# Side-chain replacements in an antibody Fv against a DeoR-family repressor

The target was the transcriptional repressor of the fructose operon (DeoR family) from Pseudomonadota, possibly a single domain of it.

Target sequence: MAEYFIRQFNVDKLILNAASIDVDRGLICTSSPVNASVARAMIDVSNRVIVVADHSKFTKSSLSVITRIEDVGVIVTDAGARGIIETVPEKLRKKFVIAH

Starting Fv, numbered sequentially along each chain: VH: EVKLLESGGGLVKPGGSLKLSCTASGIAYLYYAMSWVRQIPEKRLEWVASIVGPTLAFYPDSVAGRFTISRDNVRNILYLQMSSLRSEDTALYYCARGKKAAYWGQGTLVTVSS VL: DIVMTQAAFSNPVTLGTSASISCRSTKSLDVPFANIQLYWYLQKPGQSPQLLIYQVDNLYSGVPNRFSSSGSGTDFTLRISRVEAEDVGVYYCAQNLNHRRTFGGGTKLEIK

Folding the sequences together gives this model.
Amino acid sequence: MAEYFIRQFNVDKLILNAASIDVDRGLICTSSPVNASVARAMIDVSNRVIVVADHSKFTKSSLSVITRIEDVGVIVTDAGARGIIETVPEKLRKKFVIAH
Amino acid sequence: EVKLLESGGGLVKPGGSLKLSCTASGIAYLYYAMSWVRQIPEKRLEWVASIVGPTLAFYPDSVAGRFTISRDNVRNILYLQMSSLRSEDTALYYCARGKKAAYWGQGTLVTVSS
Amino acid sequence: DIVMTQAAFSNPVTLGTSASISCRSTKSLDVPFANIQLYWYLQKPGQSPQLLIYQVDNLYSGVPNRFSSSGSGTDFTLRISRVEAEDVGVYYCAQNLNHRRTFGGGTKLEIK
Repeated sequence: MAEYFIRQFNVDKLILNAASIDVDRGLICTSSPVNASVARAMIDVSNRVIVVADHSKFTKSSLSVITRIEDVGVIVTDAGARGIIETVPEKLRKKFVIAH
Repeated sequence: EVKLLESGGGLVKPGGSLKLSCTASGIAYLYYAMSWVRQIPEKRLEWVASIVGPTLAFYPDSVAGRFTISRDNVRNILYLQMSSLRSEDTALYYCARGKKAAYWGQGTLVTVSS
Repeated sequence: DIVMTQAAFSNPVTLGTSASISCRSTKSLDVPFANIQLYWYLQKPGQSPQLLIYQVDNLYSGVPNRFSSSGSGTDFTLRISRVEAEDVGVYYCAQNLNHRRTFGGGTKLEIK
């Protein structure tokens, strides 16, 4: 049940879990407005921003917006997301990394 | 809306000290990186201090050991304590918010002169 | 610290034509799996700097899309596709790797 929202944070690196990624709107979201506000500030201070989300998180979302896909360094996901990644604008496609 | 306002500039003698303030707005202020950037009129911009989180500070060699950046996260005030001031420190001092430095104040003038 | 280099003046341009401004760093700004921390600012006479482009190629809110930027490693270019009179000012590139921000010397855009 507990999915850690912030995996790692320092001035070099932020690793966070997304509750959803809305590829049509280009948005990365979390479950609460407070978490979204804190995450935005943490993104501001970190050199590298890494978002982790399995393929089930690629959904249209009414959750709180953290930031735009273009504002993160990389999104790590699984092979189930391959089809959805192909719908993403070419400029942003390189941000997605499929982990095994 | 983000608003930044610098204050505390003025005339000071070489070797003297001065503390600049920057008032800032926003609920998440304490998490944003903040910086001070100075400019001699019609000259280039020069970064002089950054603060990340409550106390992690960075300085260029030109001011290291003489300038101290700090922040009061309750009152949303950014400070620059300047000491051992030299004539080359004469400049307009801006505060800026964030990694992008998207928000700047209007600056406060520091003049170091006999 | 990383030194950013720009020419002090662009070639004067005719209104409505294209302009390019170059910026070079003494070290590569590339970081694996991260956006490059390269920024462009415009300072108009008598004003504070304003952000144009962040992280190489992301247009800041409210900035016209005739501004663009590209580059990687040590070489970066700002392009203005249709120069307007309001574009006059000094253009700064800056890097912010490891929170140690350094600015280029600025490039003044001039209109013929």

All structures and changes in binding were computed, and none was checked by measurement.

Trial 1. Heavy-chain Leu56Thr/light-chain His99Phe rendered the binder more potent in the prediction. His99, in CDR-L3, had packed against target Val11 and Val45 and hydrogen-bonded to the Val45 backbone. Phenylalanine gave up that bond but extended the packing to Ser46 and Asn47, and a nonpolar ring plausibly suited the valines. Thr56, in CDR-H2, lost only a faint contact with target Val11. Both replacements were kept, and this design became the reference for comparison.

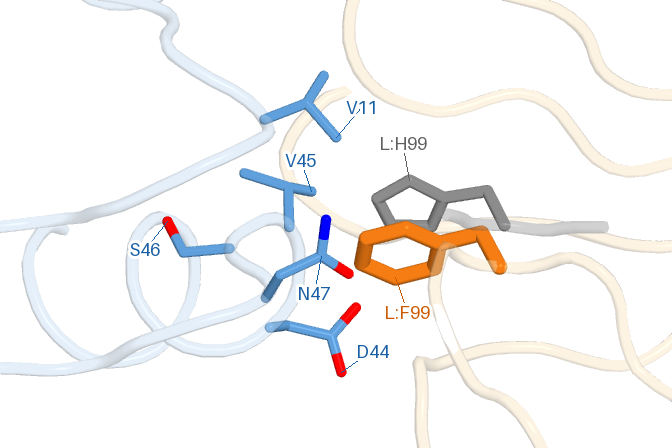
Light-chain His99Phe near target Val11, Val45, Ser46 and Asn47, with the old side chain gray, the new one orange and the target blue. Dashes in these pictures mark polar contacts in a single prediction; the description keeps to bonds found in a majority of the models.

Trial 2. In silico, the affinity of the heavy-chain Ala28Asp/light-chain Val31Gln variant improved over the reference. Position 28, in CDR-H1, had no stable target contact before or after. In CDR-L1, Val31 had grazed target Arg48, and the longer, polar glutamine also brushed Asn47. Light-chain Tyr54 gained a hydrogen bond to target Arg68. These small changes did not clearly explain the gain. Both replacements entered the reference.

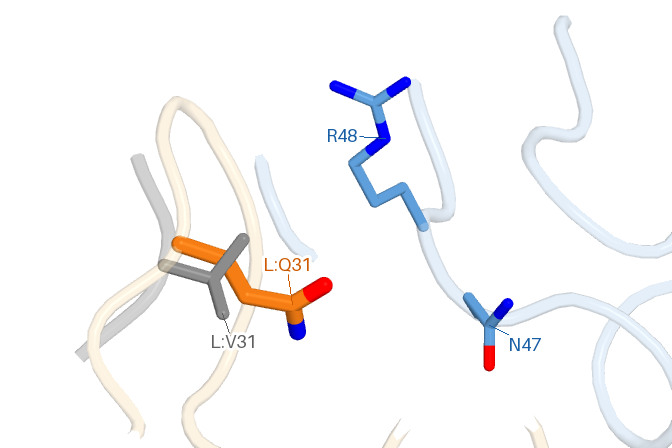
Light-chain Val31Gln near target Asn47 and Arg48.

Trial 3. The model's output for heavy-chain Lys100His/light-chain Phe33Gln was essentially unaltered binding. Position 100, in CDR-H3, lost a marginal contact with target Asp71. Gln33, in CDR-L1, lay against target Val74 as phenylalanine had, suggesting that this contact did not require a ring. The reference stood.

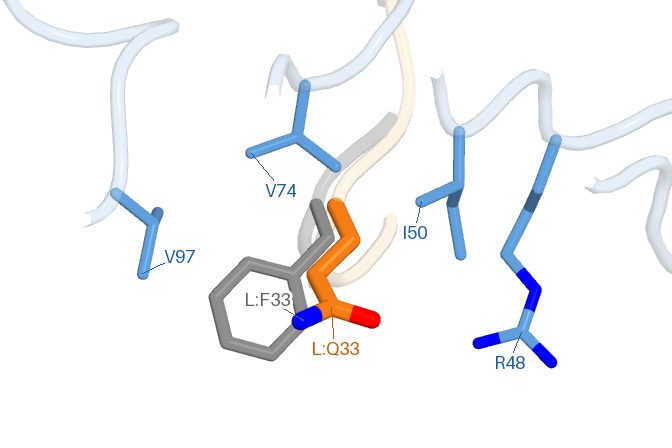
Light-chain Phe33Gln near target Arg48, Ile50 and Val74.

Trial 4. Heavy-chain Tyr32Ser/light-chain Tyr54Arg gave a worse predicted binder. Tyr32, in CDR-H1, had rested on target Arg40, Ala41 and Asp44, whereas serine only grazed Asp44. Framework Tyr54 had packed against target Asp71 and hydrogen-bonded to it and to Arg68. Arginine formed salt bridges with Glu70 and Asp71 but placed its positive charge near Arg68, so a neutral side chain may have suited this patch of mixed charge better. Neither replacement was kept.

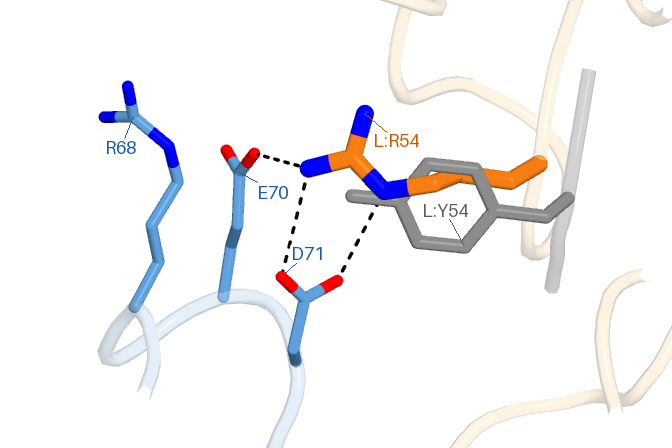
Light-chain Tyr54Arg near target Arg68, Glu70 and Asp71.

Trial 5. Heavy-chain Ala33Glu/light-chain Phe99His was predicted to render the binder less potent. Glu33, in CDR-H1, retained the backbone hydrogen bond to target Asp44 but brought an acid near an acid. His99 bonded to the backbone of target Val11 and Val45 while losing the packing against Ser46 and Asn47. Heavy-chain Tyr31 and Val52 also lost their hold on target Ala2, Phe5 and Phe9. Either replacement could have been responsible, and both were discarded.

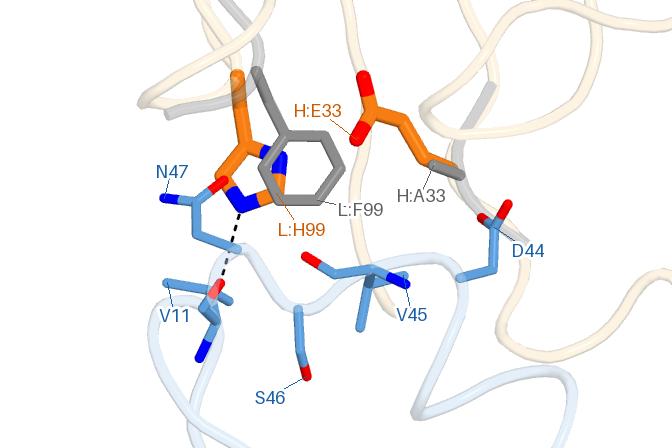
Light-chain Phe99His and heavy-chain Ala33Glu near target Val11, Asp44, Val45 and Asn47.

Trial 6. In silico, the affinity of the heavy-chain Ala33Gln/Gly98Leu variant fell far below that of the reference. Gln33 preserved the backbone bond to target Asp44, while Leu98, in CDR-H3, lost glycine's light touch on that residue. Heavy-chain Arg97 gained a salt bridge to Asp44, but the packing against target Ala2, Phe5 and Phe9 again disappeared. Added bulk near Asp44 may have shifted the heavy-chain loops. The reference was retained.

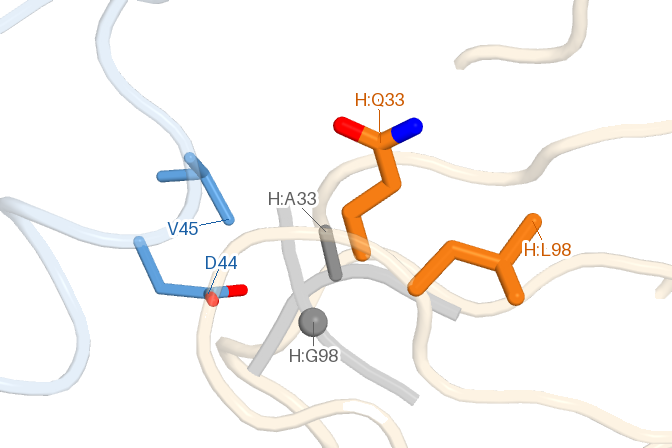
Heavy-chain Ala33Gln/Gly98Leu near target Asp44 and Val45.

Trial 7. For heavy-chain Tyr31Trp/light-chain Asn98Leu, the model reported about the same binding. In CDR-H1, the larger Trp31 still covered target Ala2 and Phe5 and also reached Ala41. Leu98, in CDR-L3, kept the backbone bond to target Asn47 and exchanged the side-chain bond for packing, while light-chain Gln31 gained a hydrogen bond to Asn47. Gains and losses may have balanced, and neither replacement was adopted.

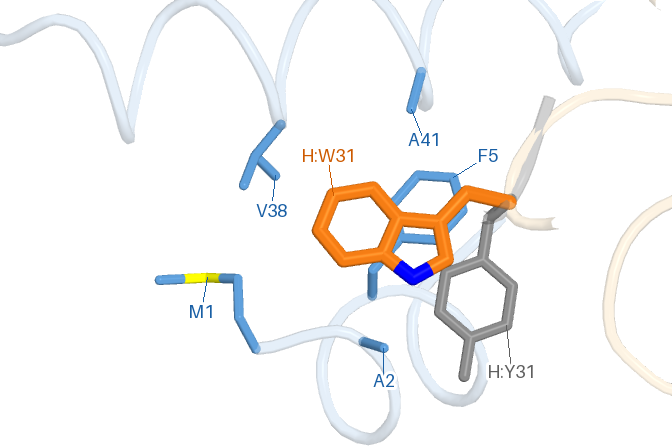
Heavy-chain Tyr31Trp near target Ala2, Phe5 and Ala41.

Trial 8. Heavy-chain Gly53Lys/light-chain Phe99Leu yielded a much worse predicted binder. In CDR-H2, Gly53 had skimmed target Phe9 and Val45. Lysine packed against Phe9, but heavy-chain Tyr31, Val52 and Pro54 lost their contacts with target Phe5, Phe9 and Ile6, respectively. Leu99 held only target Val11, giving up Val45, Ser46 and Asn47. Crowding at one site and reduced coverage at the other were both plausible causes. The pair was dropped.

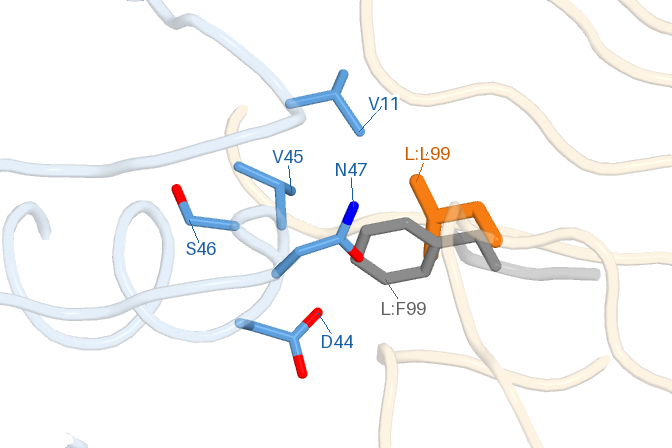
Light-chain Phe99Leu near target Val11, Val45, Ser46 and Asn47.

Trial 9. Heavy-chain Tyr32Gly/light-chain Gln37His rendered the modelled binder more potent. Glycine surrendered the tyrosine's packing against target Arg40, Ala41 and Asp44, only brushing Asp44 and Val45. However, heavy-chain Tyr29 now packed against Arg40 and Asp44, and the heavy-chain Asp28 backbone bonded to target Ser37. Glycine's flexibility may have let CDR-H1 settle differently, since these contacts had not appeared with serine. In CDR-L1, His37 turned glutamine's slight contact with target Asn47 into a hydrogen bond to its backbone. The two contributions could not be separated, and both replacements entered the reference.

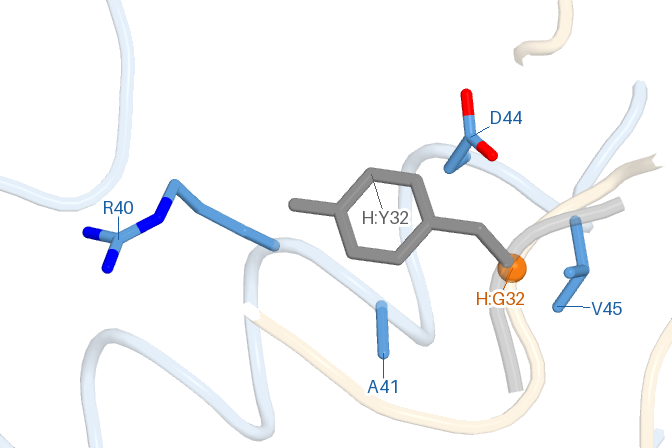
Heavy-chain Tyr32Gly near target Arg40, Ala41, Asp44 and Val45.

Trial 10. In silico, the affinity of the heavy-chain Tyr31Phe/light-chain Pro32Gln variant was on par with the reference. Phe31 covered target Ala2 and Phe5 as tyrosine had, so the hydroxyl appeared dispensable. In CDR-L1, proline and glutamine alike only grazed target Arg48. The reference was unchanged.

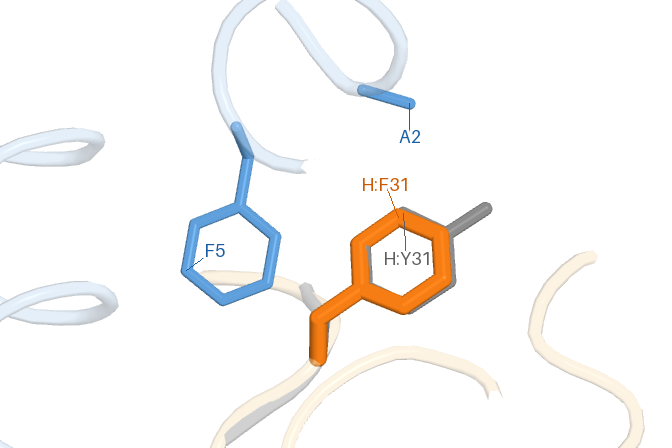
Heavy-chain Tyr31Phe near target Ala2 and Phe5.

Trial 11. The model's output for heavy-chain Thr56Asn/Phe58Leu showed little change in binding. Position 56 stayed at the edge of target Val11 and lost a faint contact with Phe9. Leu58, in CDR-H2, lost the ring's packing against Val11, and heavy-chain Tyr31 and Val52 let go of target Ala2, Phe5 and Phe9. The contacts did not explain why this cost so little, which cautioned against blaming earlier declines on that patch alone. Neither replacement was carried forward.

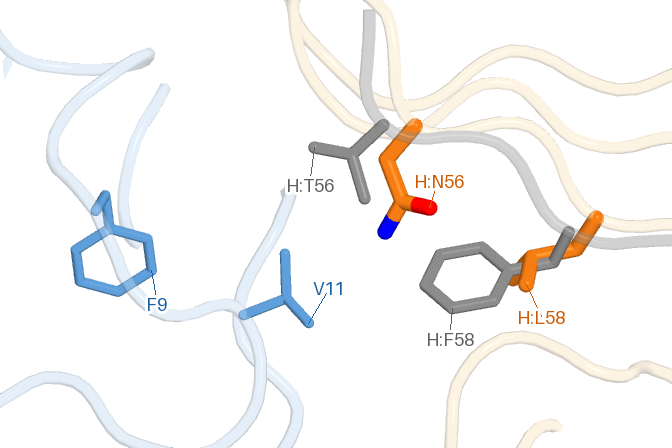
Heavy-chain Thr56Asn/Phe58Leu near target Phe9 and Val11.

Trial 12. Heavy-chain Lys99Thr/light-chain Phe99Thr made a far worse predicted binder. Lys99, in CDR-H3, had reached the backbone of target Ile43 and Ser46 at the end of a helix, where free carbonyls welcome a positive charge. The short threonine still contacted Asp44 and packed against Val45, but lost those bonds. Light-chain Thr99 only skimmed the valines that phenylalanine had covered. Heavy-chain Asp28 also lost its bond to target Ser37 and a salt bridge to Arg40. Both replacements were rejected.

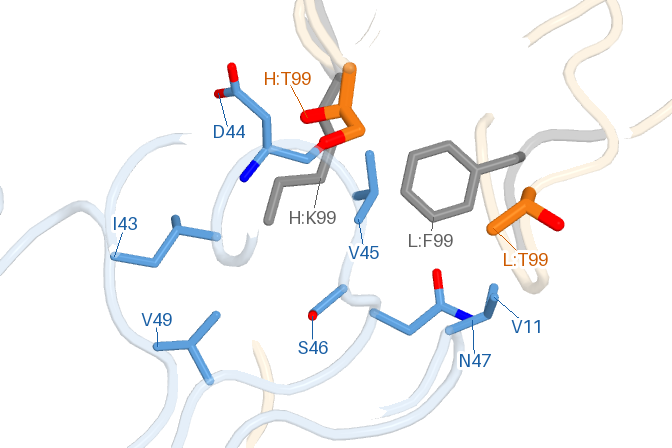
Heavy-chain Lys99Thr and light-chain Phe99Thr near target Val11, Ile43, Asp44, Val45 and Ser46.

Trial 13. Heavy-chain Leu30Gly/Gly98His was computed to render the binder far less potent. Leu30, in CDR-H1, had lightly touched target Phe5 and Ala41, and Gly98 had grazed Asp44. The variant could not be placed reliably on the target, so its contacts offered no explanation. As in trial 6, a side chain at position 98 may have lacked room. The reference stood.

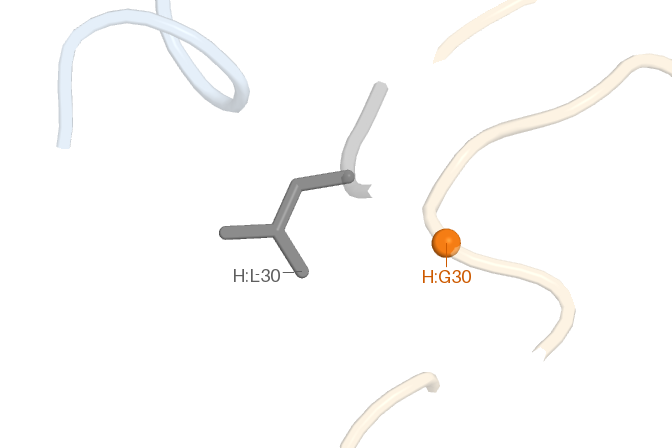
Heavy-chain Leu30Gly, with no target residue near enough to be drawn.

Trial 14. In silico, the affinity of the heavy-chain Ala33Gln/Lys99His variant declined sharply relative to the reference. Both original residues had bonded through their backbones to target Asp44, but the variant's binding position was too uncertain to interpret. Histidine, being shorter and mostly neutral, probably could not reproduce lysine's bonds to target Ile43 and Ser46, although Gln33 may have shared the blame. Neither was kept.

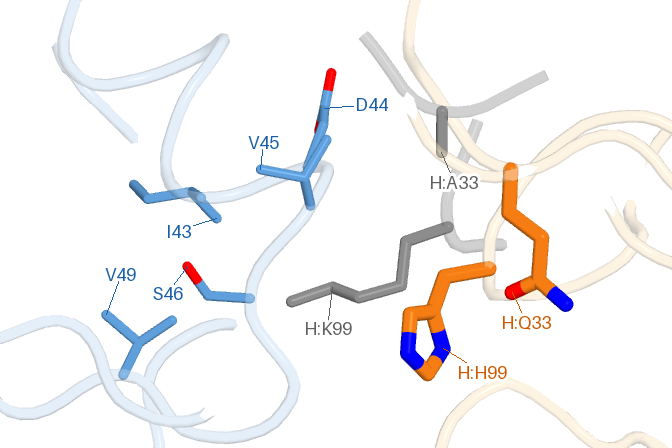
Heavy-chain Ala33Gln/Lys99His near target Ile43, Asp44 and Ser46.

Trial 15. For heavy-chain Gly53Trp/light-chain Ala34Tyr, the model reported greatly impaired binding. Tyr34, in CDR-L1, added a hydrogen bond to alanine's packing against target Arg48. Trp53, despite its size, only brushed target Val11 and Val45, where glycine had skimmed Phe5 and Val45. Heavy-chain Asp28, Tyr29 and Tyr31 lost their contacts with target Arg40, Asp44 and Ala2, respectively. As in trial 8, bulk at position 53 may have displaced the heavy chain. The pair was discarded.

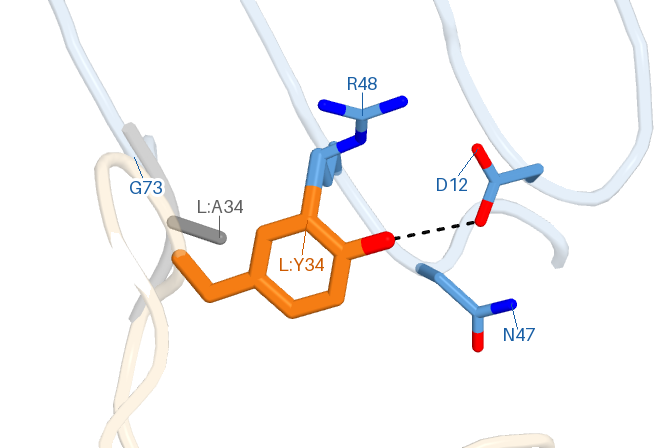
Light-chain Ala34Tyr near target Asn47 and Arg48.

The best design was that of trial 9, carrying heavy-chain Ala28Asp/Tyr32Gly/Leu56Thr and light-chain Val31Gln/Gln37His/His99Phe. It was predicted to bind far better than the starting Fv, with a confidently modelled interface.

Final sequence: VH: EVKLLESGGGLVKPGGSLKLSCTASGIDYLYGAMSWVRQIPEKRLEWVASIVGPTTAFYPDSVAGRFTISRDNVRNILYLQMSSLRSEDTALYYCARGKKAAYWGQGTLVTVSS VL: DIVMTQAAFSNPVTLGTSASISCRSTKSLDQPFANIHLYWYLQKPGQSPQLLIYQVDNLYSGVPNRFSSSGSGTDFTLRISRVEAEDVGVYYCAQNLNFRRTFGGGTKLEIK

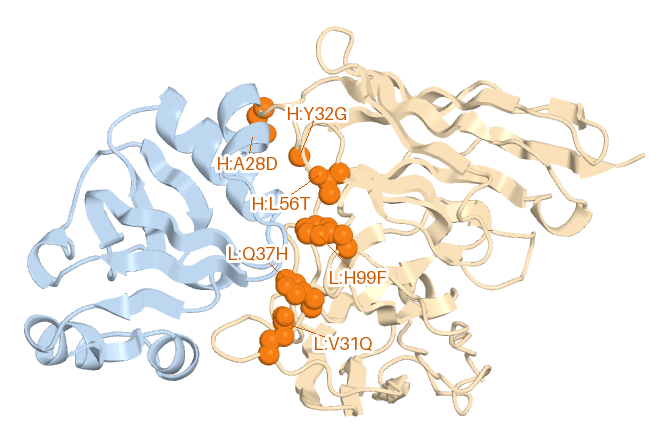
The final complex, with the target pale blue, the binder pale orange and side chains that differ from the start as orange spheres.

The predictions favored a binder centered on target residues Ile43 to Asn47, although the paired replacements left each individual preference an inference. Heavy-chain position 99 appeared to need lysine's long, positive side chain to reach the target backbone, and light-chain position 99 a broad nonpolar ring over target Val11 and Val45. Polar light-chain Gln31, His37 and Asn98 supplied hydrogen bonds to target Asn47.

On one flank, the favored design had a flexible heavy-chain Gly32, with Asp28 and Tyr29 meeting target Arg40, and any of the tested aromatics served at heavy-chain position 31 over target Ala2 and Phe5. On the other, light-chain Asn35 and neutral Tyr54 bonded to the target's Glu70 to Val72 segment, and light-chain Asp57 paired with target Lys91.

The predictions disfavored variants that enlarged heavy-chain Ala33, Gly53 or Gly98, shortened heavy-chain Lys99, replaced light-chain Phe99 with a smaller or more polar residue, or placed a positive charge beside target Arg68.